# Nanobody variants against a VOC domain-containing protein from Actinomycetota

The surface this nanobody covers on its target, a VOC domain-containing protein from Actinomycetota, consists mainly of β-strands and the loops around them. Aromatic and aliphatic side chains lie there among prolines, glycines and several acidic residues.

Target sequence: MPHGDITHLDIPVNDFGKATAFYRDLFGWDIQEYPGFEGYPMWQAPNKVSGGGLADRATSPTKHPVAFVEVDSIDDVLAKATAAGGQIVSEKMPIDATSWLATFQDPDGNVIGLYEGRTDTSEQG

Starting nanobody: QVQLVESGGGMVQPGGSLRLSCAASGFTFKDYAMSWVRRAPGKGPEWVSTIYKDGSKTSYAESVEGRFTISRDNAKNTLYLQMNSLKPEDTALYYCAKFEGYYGFANYNYWGQGTQVTVSS

This is the structural model for those sequences.
Amino acid sequence: MPHGDITHLDIPVNDFGKATAFYRDLFGWDIQEYPGFEGYPMWQAPNKVSGGGLADRATSPTKHPVAFVEVDSIDDVLAKATAAGGQIVSEKMPIDATSWLATFQDPDGNVIGLYEGRTDTSEQG
Amino acid sequence: QVQLVESGGGMVQPGGSLRLSCAASGFTFKDYAMSWVRRAPGKGPEWVSTIYKDGSKTSYAESVEGRFTISRDNAKNTLYLQMNSLKPEDTALYYCAKFEGYYGFANYNYWGQGTQVTVSS
């Protein structure tokens, strides 16, 4: 659970099938839809660490890839970001019982995503 | 454009039931998993339930399991939440949500306006 790691990159695309073929051919990504997240193809790089998703470009807030940084606390990071000249774009939002997302704009206007997961690496959840 | 319209909320006594609906348009509803998320007064959003695109599997937050049932009708592009044995803690604005990726989901573009559920004596 390394605070500060980039482990997810969303890529806005016009056609999921064409984009899937493109990235599989170029980089050998493993791209699949997973149960509970159907409609959102997720890719994994050969190293099994780098990953992300393909998002519908027509509805994406930006037309460029967006990196999501894993953090220990979205609340703490958003507070620090806003104190340092950033702006919240999306508040902390749950994806499931144990995972949350947020986005903010840095002082230069770049949109950065945040991911907080309650990784159950111990017996208790 | 993706549009989600929730309805069916209201005021009920503890122990009562409500059925929420979410009418979907602007996308191929049958190809996506769908979720319910709620926001209680003064609290951040909380995931409630998710249903697979074909309805074959469902999952629930522990706080609602056994009391709530998510379902879908792909022919009508409609998502449902049957809520039984309601408690005051279930008081919240309920949203249906289409998970389209980290950025799309985080930016709230794919959530509806919500429908209010109030459980009080």

All structures and binding effects here are a prediction model's presumably reasonable estimates, and none is measured. Each variant is compared with the baseline, the best design up to that point. Residues are numbered sequentially along each chain, without an antibody scheme.

## N109D

Binder Asn109, in CDR3, only grazes target Thr59. The binder with N109D is predicted to bind about as avidly as the baseline. The aspartate makes no lasting contact with the target, so its charge probably has little to act on. The starting design remains the baseline.

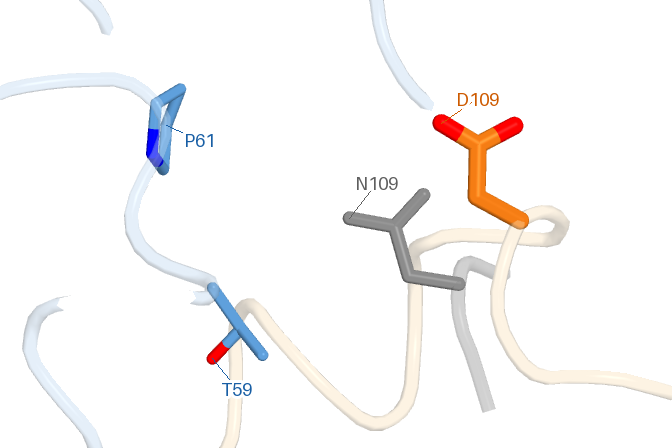
N109D near target Thr59 and Pro61, with the old side chain in gray, the new one in orange and target residues in blue. Only one of the repeated predictions is pictured each time, with dashes for its possible hydrogen bonds; a bond that most other predictions lack is treated as absent in the text.

## N107H

Binder Asn107, in CDR3, rests against target Pro61 and hydrogen-bonds to target Ser90 through both backbone and side chain. With N107H, predicted binding suffers severely. The variant cannot be placed reliably on the target, so its contacts are unknown. The imidazole ring may be too bulky for a space that suits a small amide. Asn107 stays.

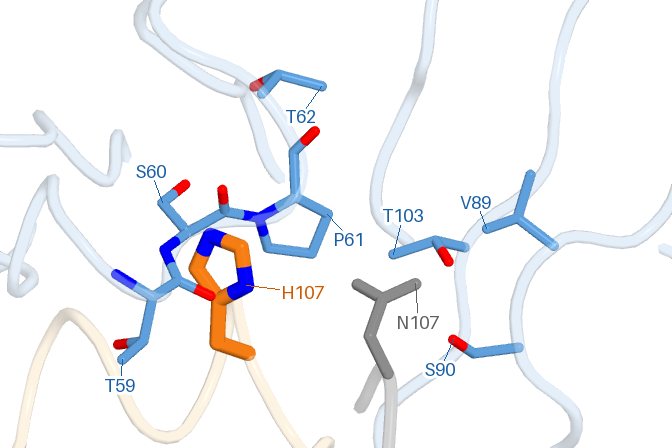
N107H overlaid on the baseline pose, near target Pro61, Val89 and Ser90.

## Y52N

Binder Tyr52, in CDR2, lies against Pro35 and Gly36 in a target loop. Following Y52N, predicted affinity increases relative to the baseline. Asn52 keeps the Pro35 contact, while binder Ala33 now meets target Phe37 and binder Trp47 reaches target Ile95. Binder Phe105 loses target Pro94. The smaller side chain may let neighboring residues settle closer to the target. Y52N is carried forward.

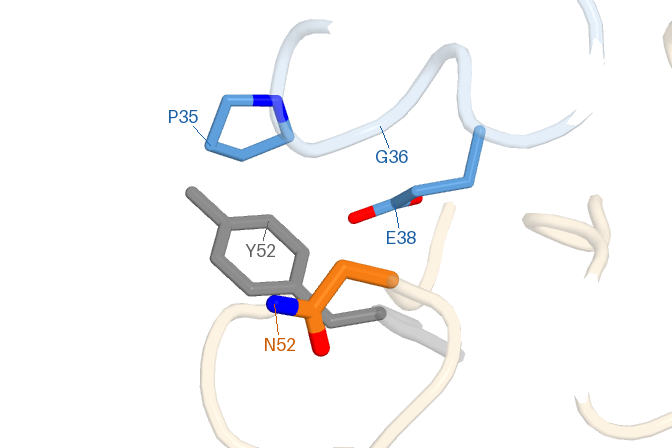
Y52N beside target Pro35, Gly36 and Glu38.

## F105I

Binder Phe105, in CDR3, leans on target Ile95. If F105I is introduced, the computed verdict for binding is essentially no change. Isoleucine only brushes target Met93, Pro94 and Leu101, which suggests that the ring's contact is dispensable when another hydrophobic side chain takes its place. The baseline keeps Phe105.

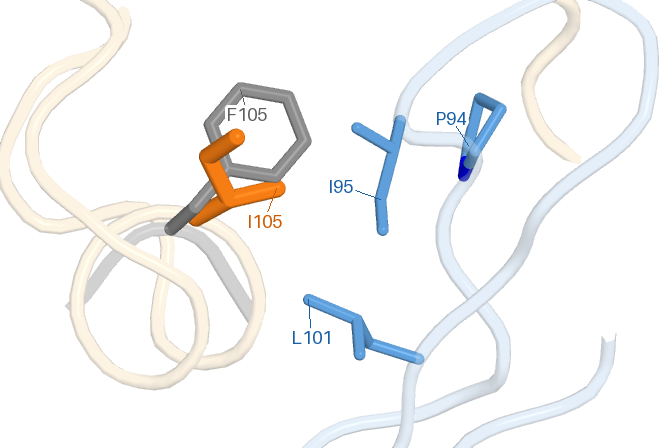
F105I with target Pro94, Ile95 and Leu101.

## D31E

Binder Asp31, in CDR1, has marginal contact with target Glu38 and Gly39. After D31E, the binder is expected to show roughly the baseline's affinity. Glu31 forms a backbone-to-backbone hydrogen bond with target Gly39. That bond needs no particular side chain and the charge is unchanged, so the extra length probably adds little. The mutation is not kept.

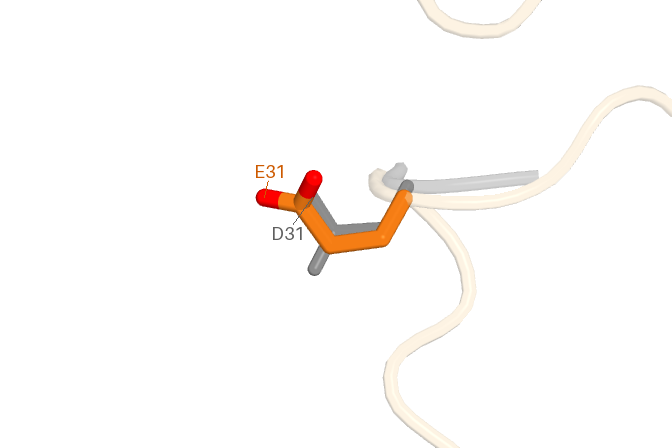
D31E, with no target residue near enough to be drawn.

## A106Y

Binder Ala106, in CDR3, hydrogen-bonds through its backbone to target Ser90. With A106Y, predicted binding goes down. Tyrosine presses against Ser90 without that bond. The backbone hydrogen bonds from binder Ala33 to target Glu38 and from binder Tyr102 to target Asp10 also disappear, as does binder Trp47's contact with target Ile95. Making room for the ring seems to shift the wider interface. Ala106 stays.

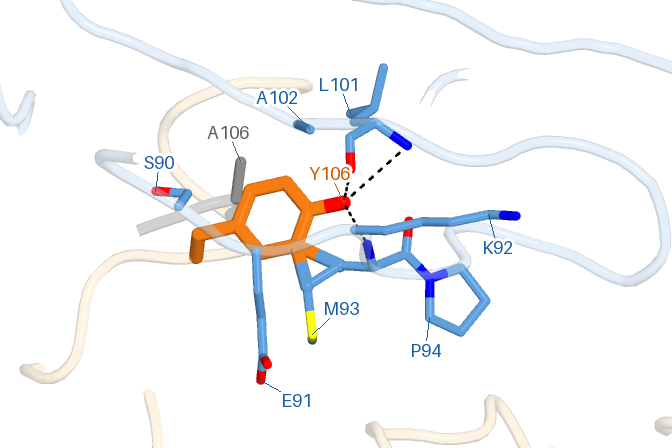
A106Y alongside target Ser90, Glu91, Met93 and Leu101.

## N107W

In the current baseline, binder Asn107 only skims target Pro61, Val89 and Ser90. The binder with N107W is predicted to bind far less avidly than the baseline. No dependable bound arrangement emerges. Since histidine and tryptophan fare alike, this position probably lacks room for a ring, or needs asparagine to shape CDR3. The mutation is dropped.

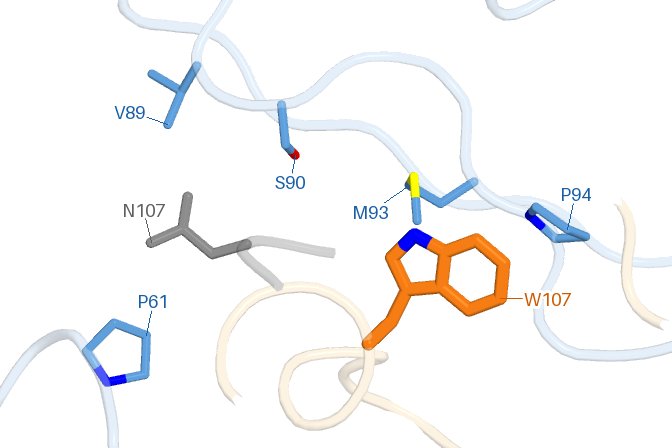
N107W overlaid on the baseline pose, among target Pro61, Val89, Ser90 and Met93.

## G101V

Binder Gly101, in CDR3, lies just within reach of target Asp10 and Tyr40. With G101V, modelled binding suffers badly. The variant's placement is too uncertain for its contacts to be read. Glycine allows tight spacing and backbone angles that β-branched valine does not, and either could matter here. The baseline keeps Gly101.

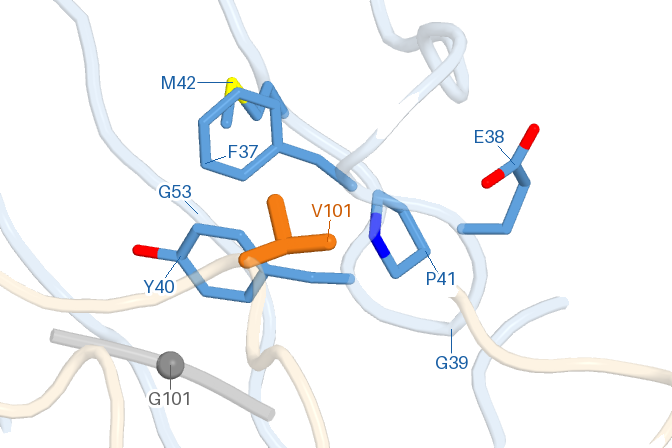
G101V overlaid on the baseline pose, near target Phe37, Tyr40 and Met42.

## T50V and Y102V

Binder Thr50, in CDR2, touches target Gly36. Binder Tyr102, in CDR3, nestles among target His8, Tyr40, Phe68, Ile95, Leu101 and Tyr115, with a backbone hydrogen bond to target Asp10. Following T50V and Y102V together, predicted affinity decreases from the baseline.

Val50 still touches Gly36, but Val102 reaches only target Asp10, Phe68 and Leu101. Binder Tyr103 gains contact with target Ser60 and loses its backbone bond to Asp10. Binder Ala33 loses its bond to target Glu38, and binder Trp47 leaves target Ile95. An underfilled pocket around position 102 is a plausible cause, although this variant cannot separate the mutations. Neither is kept.

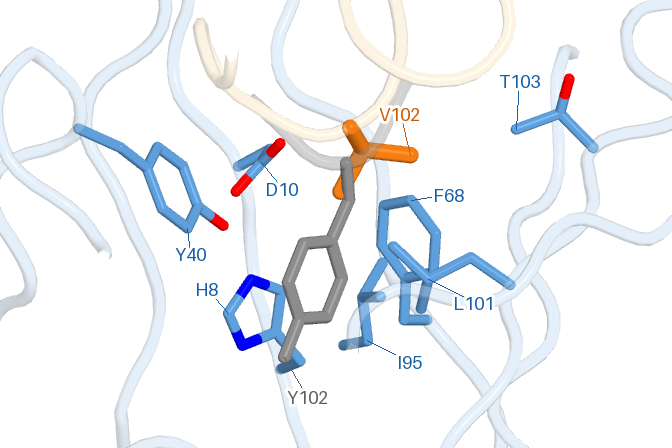
Y102V among target His8, Asp10, Tyr40, Phe68 and Leu101.

## F99M and G104E

In CDR3, binder Phe99 sits against target Phe37, Tyr40 and Ile95, while binder Gly104 hardly reaches target Pro61. If F99M and G104E are introduced, the computed verdict for binding is improvement.

Met99 contacts target Phe37, Glu38 and Tyr40. Glu104 stretches along target Thr59, Ser60 and Pro61, though it comes near the like charge of target Asp10. Binder Ala33 gains packing against target Glu38, as does binder Asn107 against Pro61. Methionine's flexibility, the added coverage from glutamate, or both may be responsible. Both mutations enter the baseline.

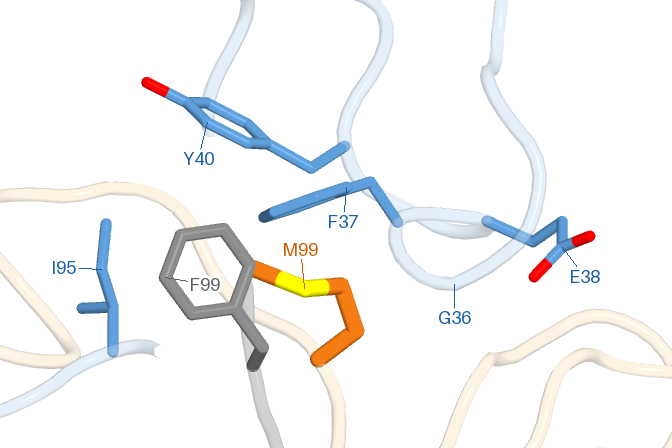
F99M with target Phe37, Glu38, Tyr40 and Ile95.

## E100G

Binder Glu100, in CDR3, now makes only glancing contact with target Tyr40 and Thr59. After E100G, the binder shows a predicted gain in affinity over the baseline.

Glycine itself just brushes target Gly39, Tyr40 and Ala55, and the larger changes are elsewhere. Binder Val2 meets target Thr59, binder Asp31 forms a backbone bond with target Gly39, and binder Lys53 makes a salt bridge with target Glu33. Binder Ala33 and Met99 give up some packing. Removing a little-used carboxylate near an acidic surface may ease repulsion, and glycine may let the loop relax. E100G is carried forward.

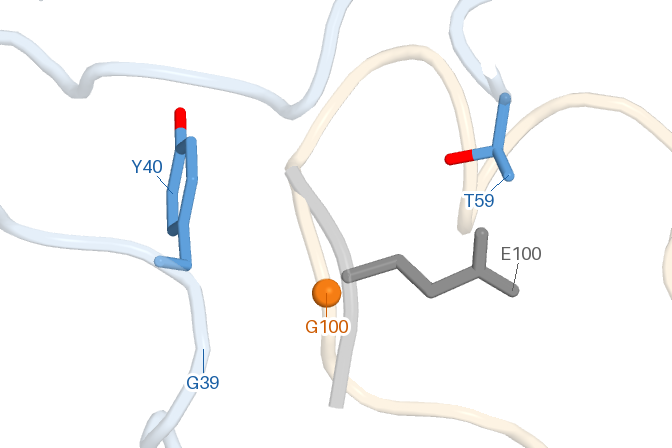
E100G near target Gly39, Tyr40 and Thr59.

## Y32L

Binder Tyr32, in CDR1, covers target Gly39. With Y32L, modelled binding goes down. Leucine still touches Gly39, and binder Tyr102 and Tyr103 gain backbone bonds to target Asp10. CDR2 loosens, however: binder Thr50, Asn52 and Lys53 lose their respective contacts with target Gly36, Pro35 and Glu33. The flat ring may help align this target loop with CDR2. Tyr32 stays.

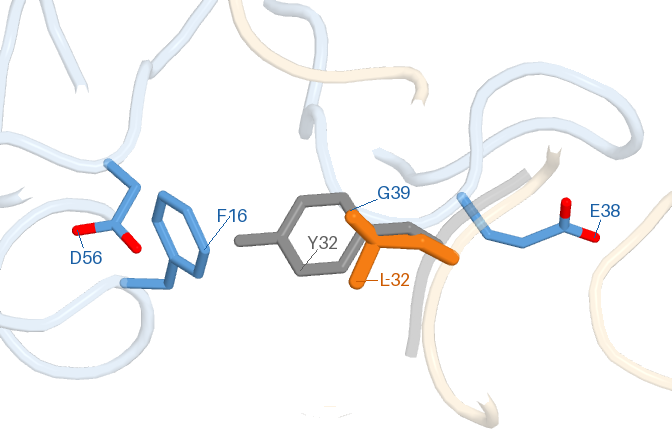
Y32L with target Phe16, Glu38, Gly39 and Asp56.

## Y102I

Binder Tyr102 is now surrounded by target His8, Tyr40, Met42, Phe68, Ile95 and Leu101. The binder with Y102I is expected to bind much less avidly than the baseline. Isoleucine contacts target Asp10, Tyr40, Phe68 and Leu101 but misses the rest, and the contacts that binder Val2, Asp31 and Lys53 gain with E100G vanish. Together with the valine variant, this single mutation suggests that a branched aliphatic side chain cannot replace the reach and flat shape of tyrosine. The baseline is unchanged.

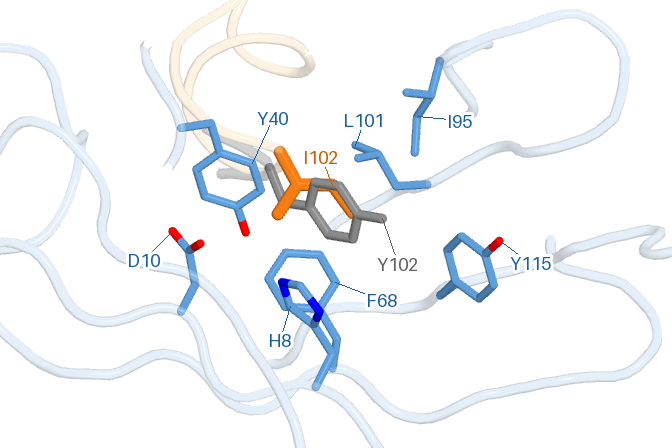
Y102I among target His8, Tyr40, Phe68, Ile95 and Leu101.

## T50D

Binder Thr50 rests on target Gly36. With T50D, predicted binding suffers heavily. Aspartate leaves Gly36 and only grazes target Ile95. Binder Phe105 loses target Met93, although binder Tyr103 gains a backbone bond to target Asp10. These modest shifts do not explain so large an effect. One possibility is the cost of burying a charge with no partner. Thr50 is retained.

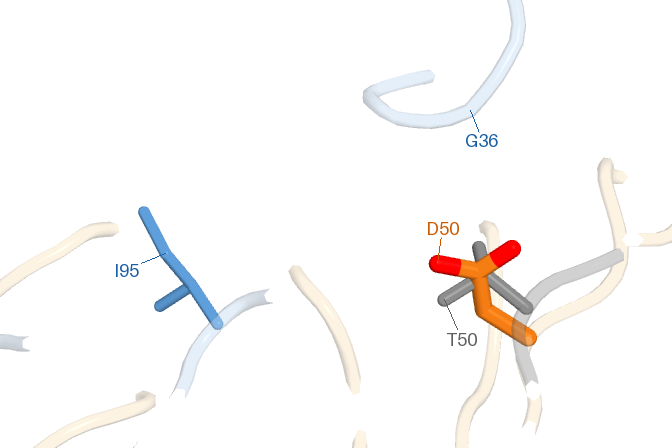
T50D with target Gly36 and Ile95.

## K53N and Y103L

Binder Lys53, in CDR2, forms a salt bridge with target Glu33 and lies against target Glu38, to which its backbone also hydrogen-bonds. Binder Tyr103, in CDR3, contacts target Pro61, Thr62, Val66, Phe68, Thr103 and Val111. Following K53N and Y103L, computed affinity decreases relative to the baseline.

Asn53 keeps only the packing against Glu38. Leu103 retains target Pro61, Val66 and Phe68 but trades the others for target Asp10 and Pro12. Among other shifts, binder Tyr110 loses contacts, and binder Glu104 bonds to the backbone of target Asp56, close to its like charge. The missing salt bridge, the missing ring or both could account for the result. Neither mutation is kept.

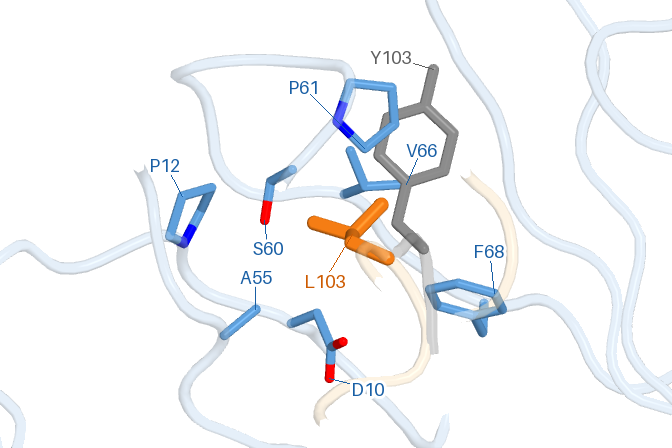
Y103L among target Asp10, Pro12, Pro61, Val66 and Phe68.

## Y110R

Binder Tyr110, at the end of CDR3, lies across target Thr59 and Pro61 and hydrogen-bonds to the Thr59 backbone. If Y110R is introduced, the predicted verdict for binding is impairment. Arginine finds no stable partner. Binder Val37 takes over from Trp111 in contacting target Met93, and binder Asn107 gains a hydrogen bond to target Ser90. These changes apparently do not make up for the ring's hold on the target loop. Tyr110 stays.

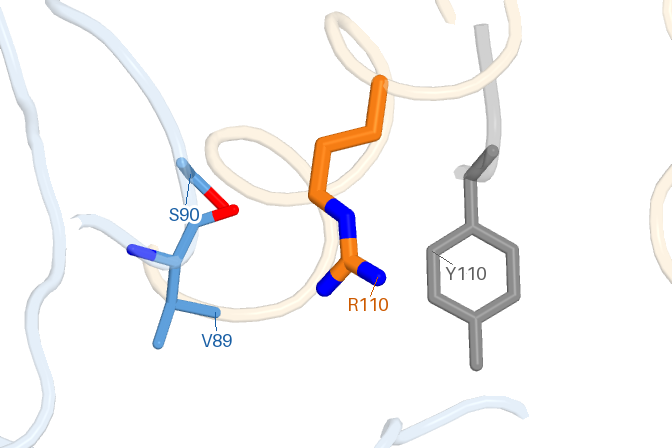
Y110R near target Val89 and Ser90, with the baseline binder overlaid on the variant's pose.

## K53R

Binder Lys53 pairs with the charge of target Glu33, but meets target Glu38 only through packing and a backbone hydrogen bond. After K53R, the binder is predicted to show a gain in affinity over the baseline.

Arginine keeps these contacts and adds a salt bridge to Glu38, probably because its broad guanidinium group can span both carboxylates. Binder Ala33 also regains packing against Glu38, and the backbones of binder Tyr102 and Tyr103 bond to target Tyr40 and Asp10, respectively. K53R joins the baseline.

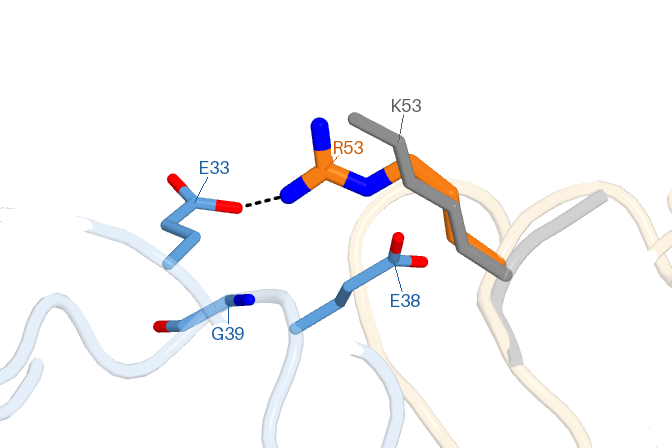
K53R beside target Glu33, Glu38 and Gly39.

## G26A and Y110P

Binder Gly26, in CDR1, only skims target Thr59, while binder Tyr110 rests on target Pro61. With G26A and Y110P, predicted binding goes down. Ala26 makes no persistent contact, and Pro110 merely brushes target Glu91. Losing the ring is a likely cause, in line with Y110R, but both mutations also restrict the backbone and their effects are not separated. Neither is kept.

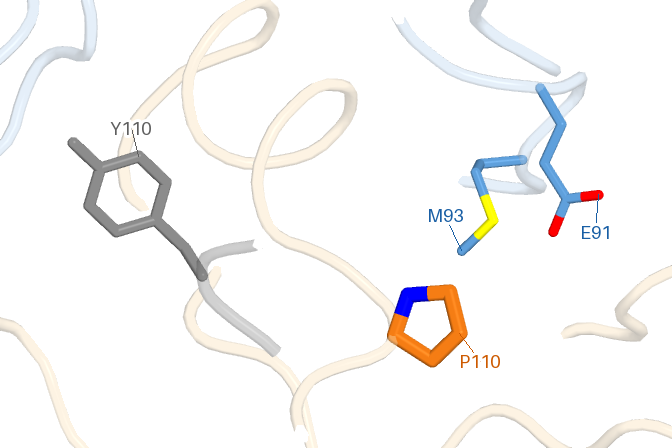
Y110P near target Glu91 and Met93, with the baseline binder overlaid on the variant's pose.

## The design with Y52N, K53R, F99M, E100G and G104E

The best design overall carries these five mutations. It is predicted to bind far more strongly than the starting nanobody, and its interface is modelled with confidence.

Final sequence: QVQLVESGGGMVQPGGSLRLSCAASGFTFKDYAMSWVRRAPGKGPEWVSTINRDGSKTSYAESVEGRFTISRDNAKNTLYLQMNSLKPEDTALYYCAKMGGYYEFANYNYWGQGTQVTVSS

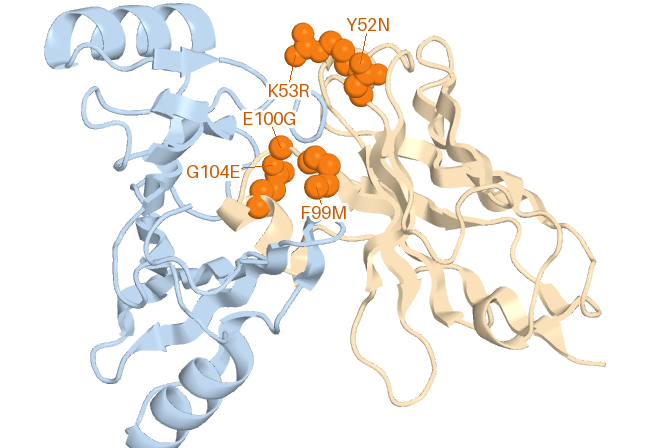
The whole final complex, with the target in pale blue, the binder in pale orange and the side chains that differ from the start as orange spheres.

## What this target wants from a binder

The predictions favor an interface centered on aromatic CDR3 residues. Binder Tyr102 fills a pocket that includes target His8, Tyr40, Phe68, Ile95 and Leu101. Binder Tyr103 covers the adjoining patch around target Pro61 and Val66, although its replacement is tested only in a pair. Tyrosine is also preferred at binder positions 32 and 110, over target Gly39 and Pro61. The binder's framework adds contacts that no mutation tests: Pro45, Trp47 and Trp111 cover target Met93 to Ala97, and binder Arg39 pairs with target Glu91.

Opposite the target loop from Glu33 to Gly39, the predictions favor arginine at binder position 53, compact asparagine at 52 and uncharged threonine at 50. In CDR3 they favor glycine at 100, and Met99 together with Glu104. Binder positions 31, 105 and 109 tolerate the conservative changes tried.

The largest predicted losses come from rings at binder position 107, valine at 101, isoleucine at 102 and aspartate at 50. Tyrosine at 106 is also disfavored. Positive charge appears to help where it meets specific target carboxylates, as at binder position 53, but is a poor substitute for the ring at 110.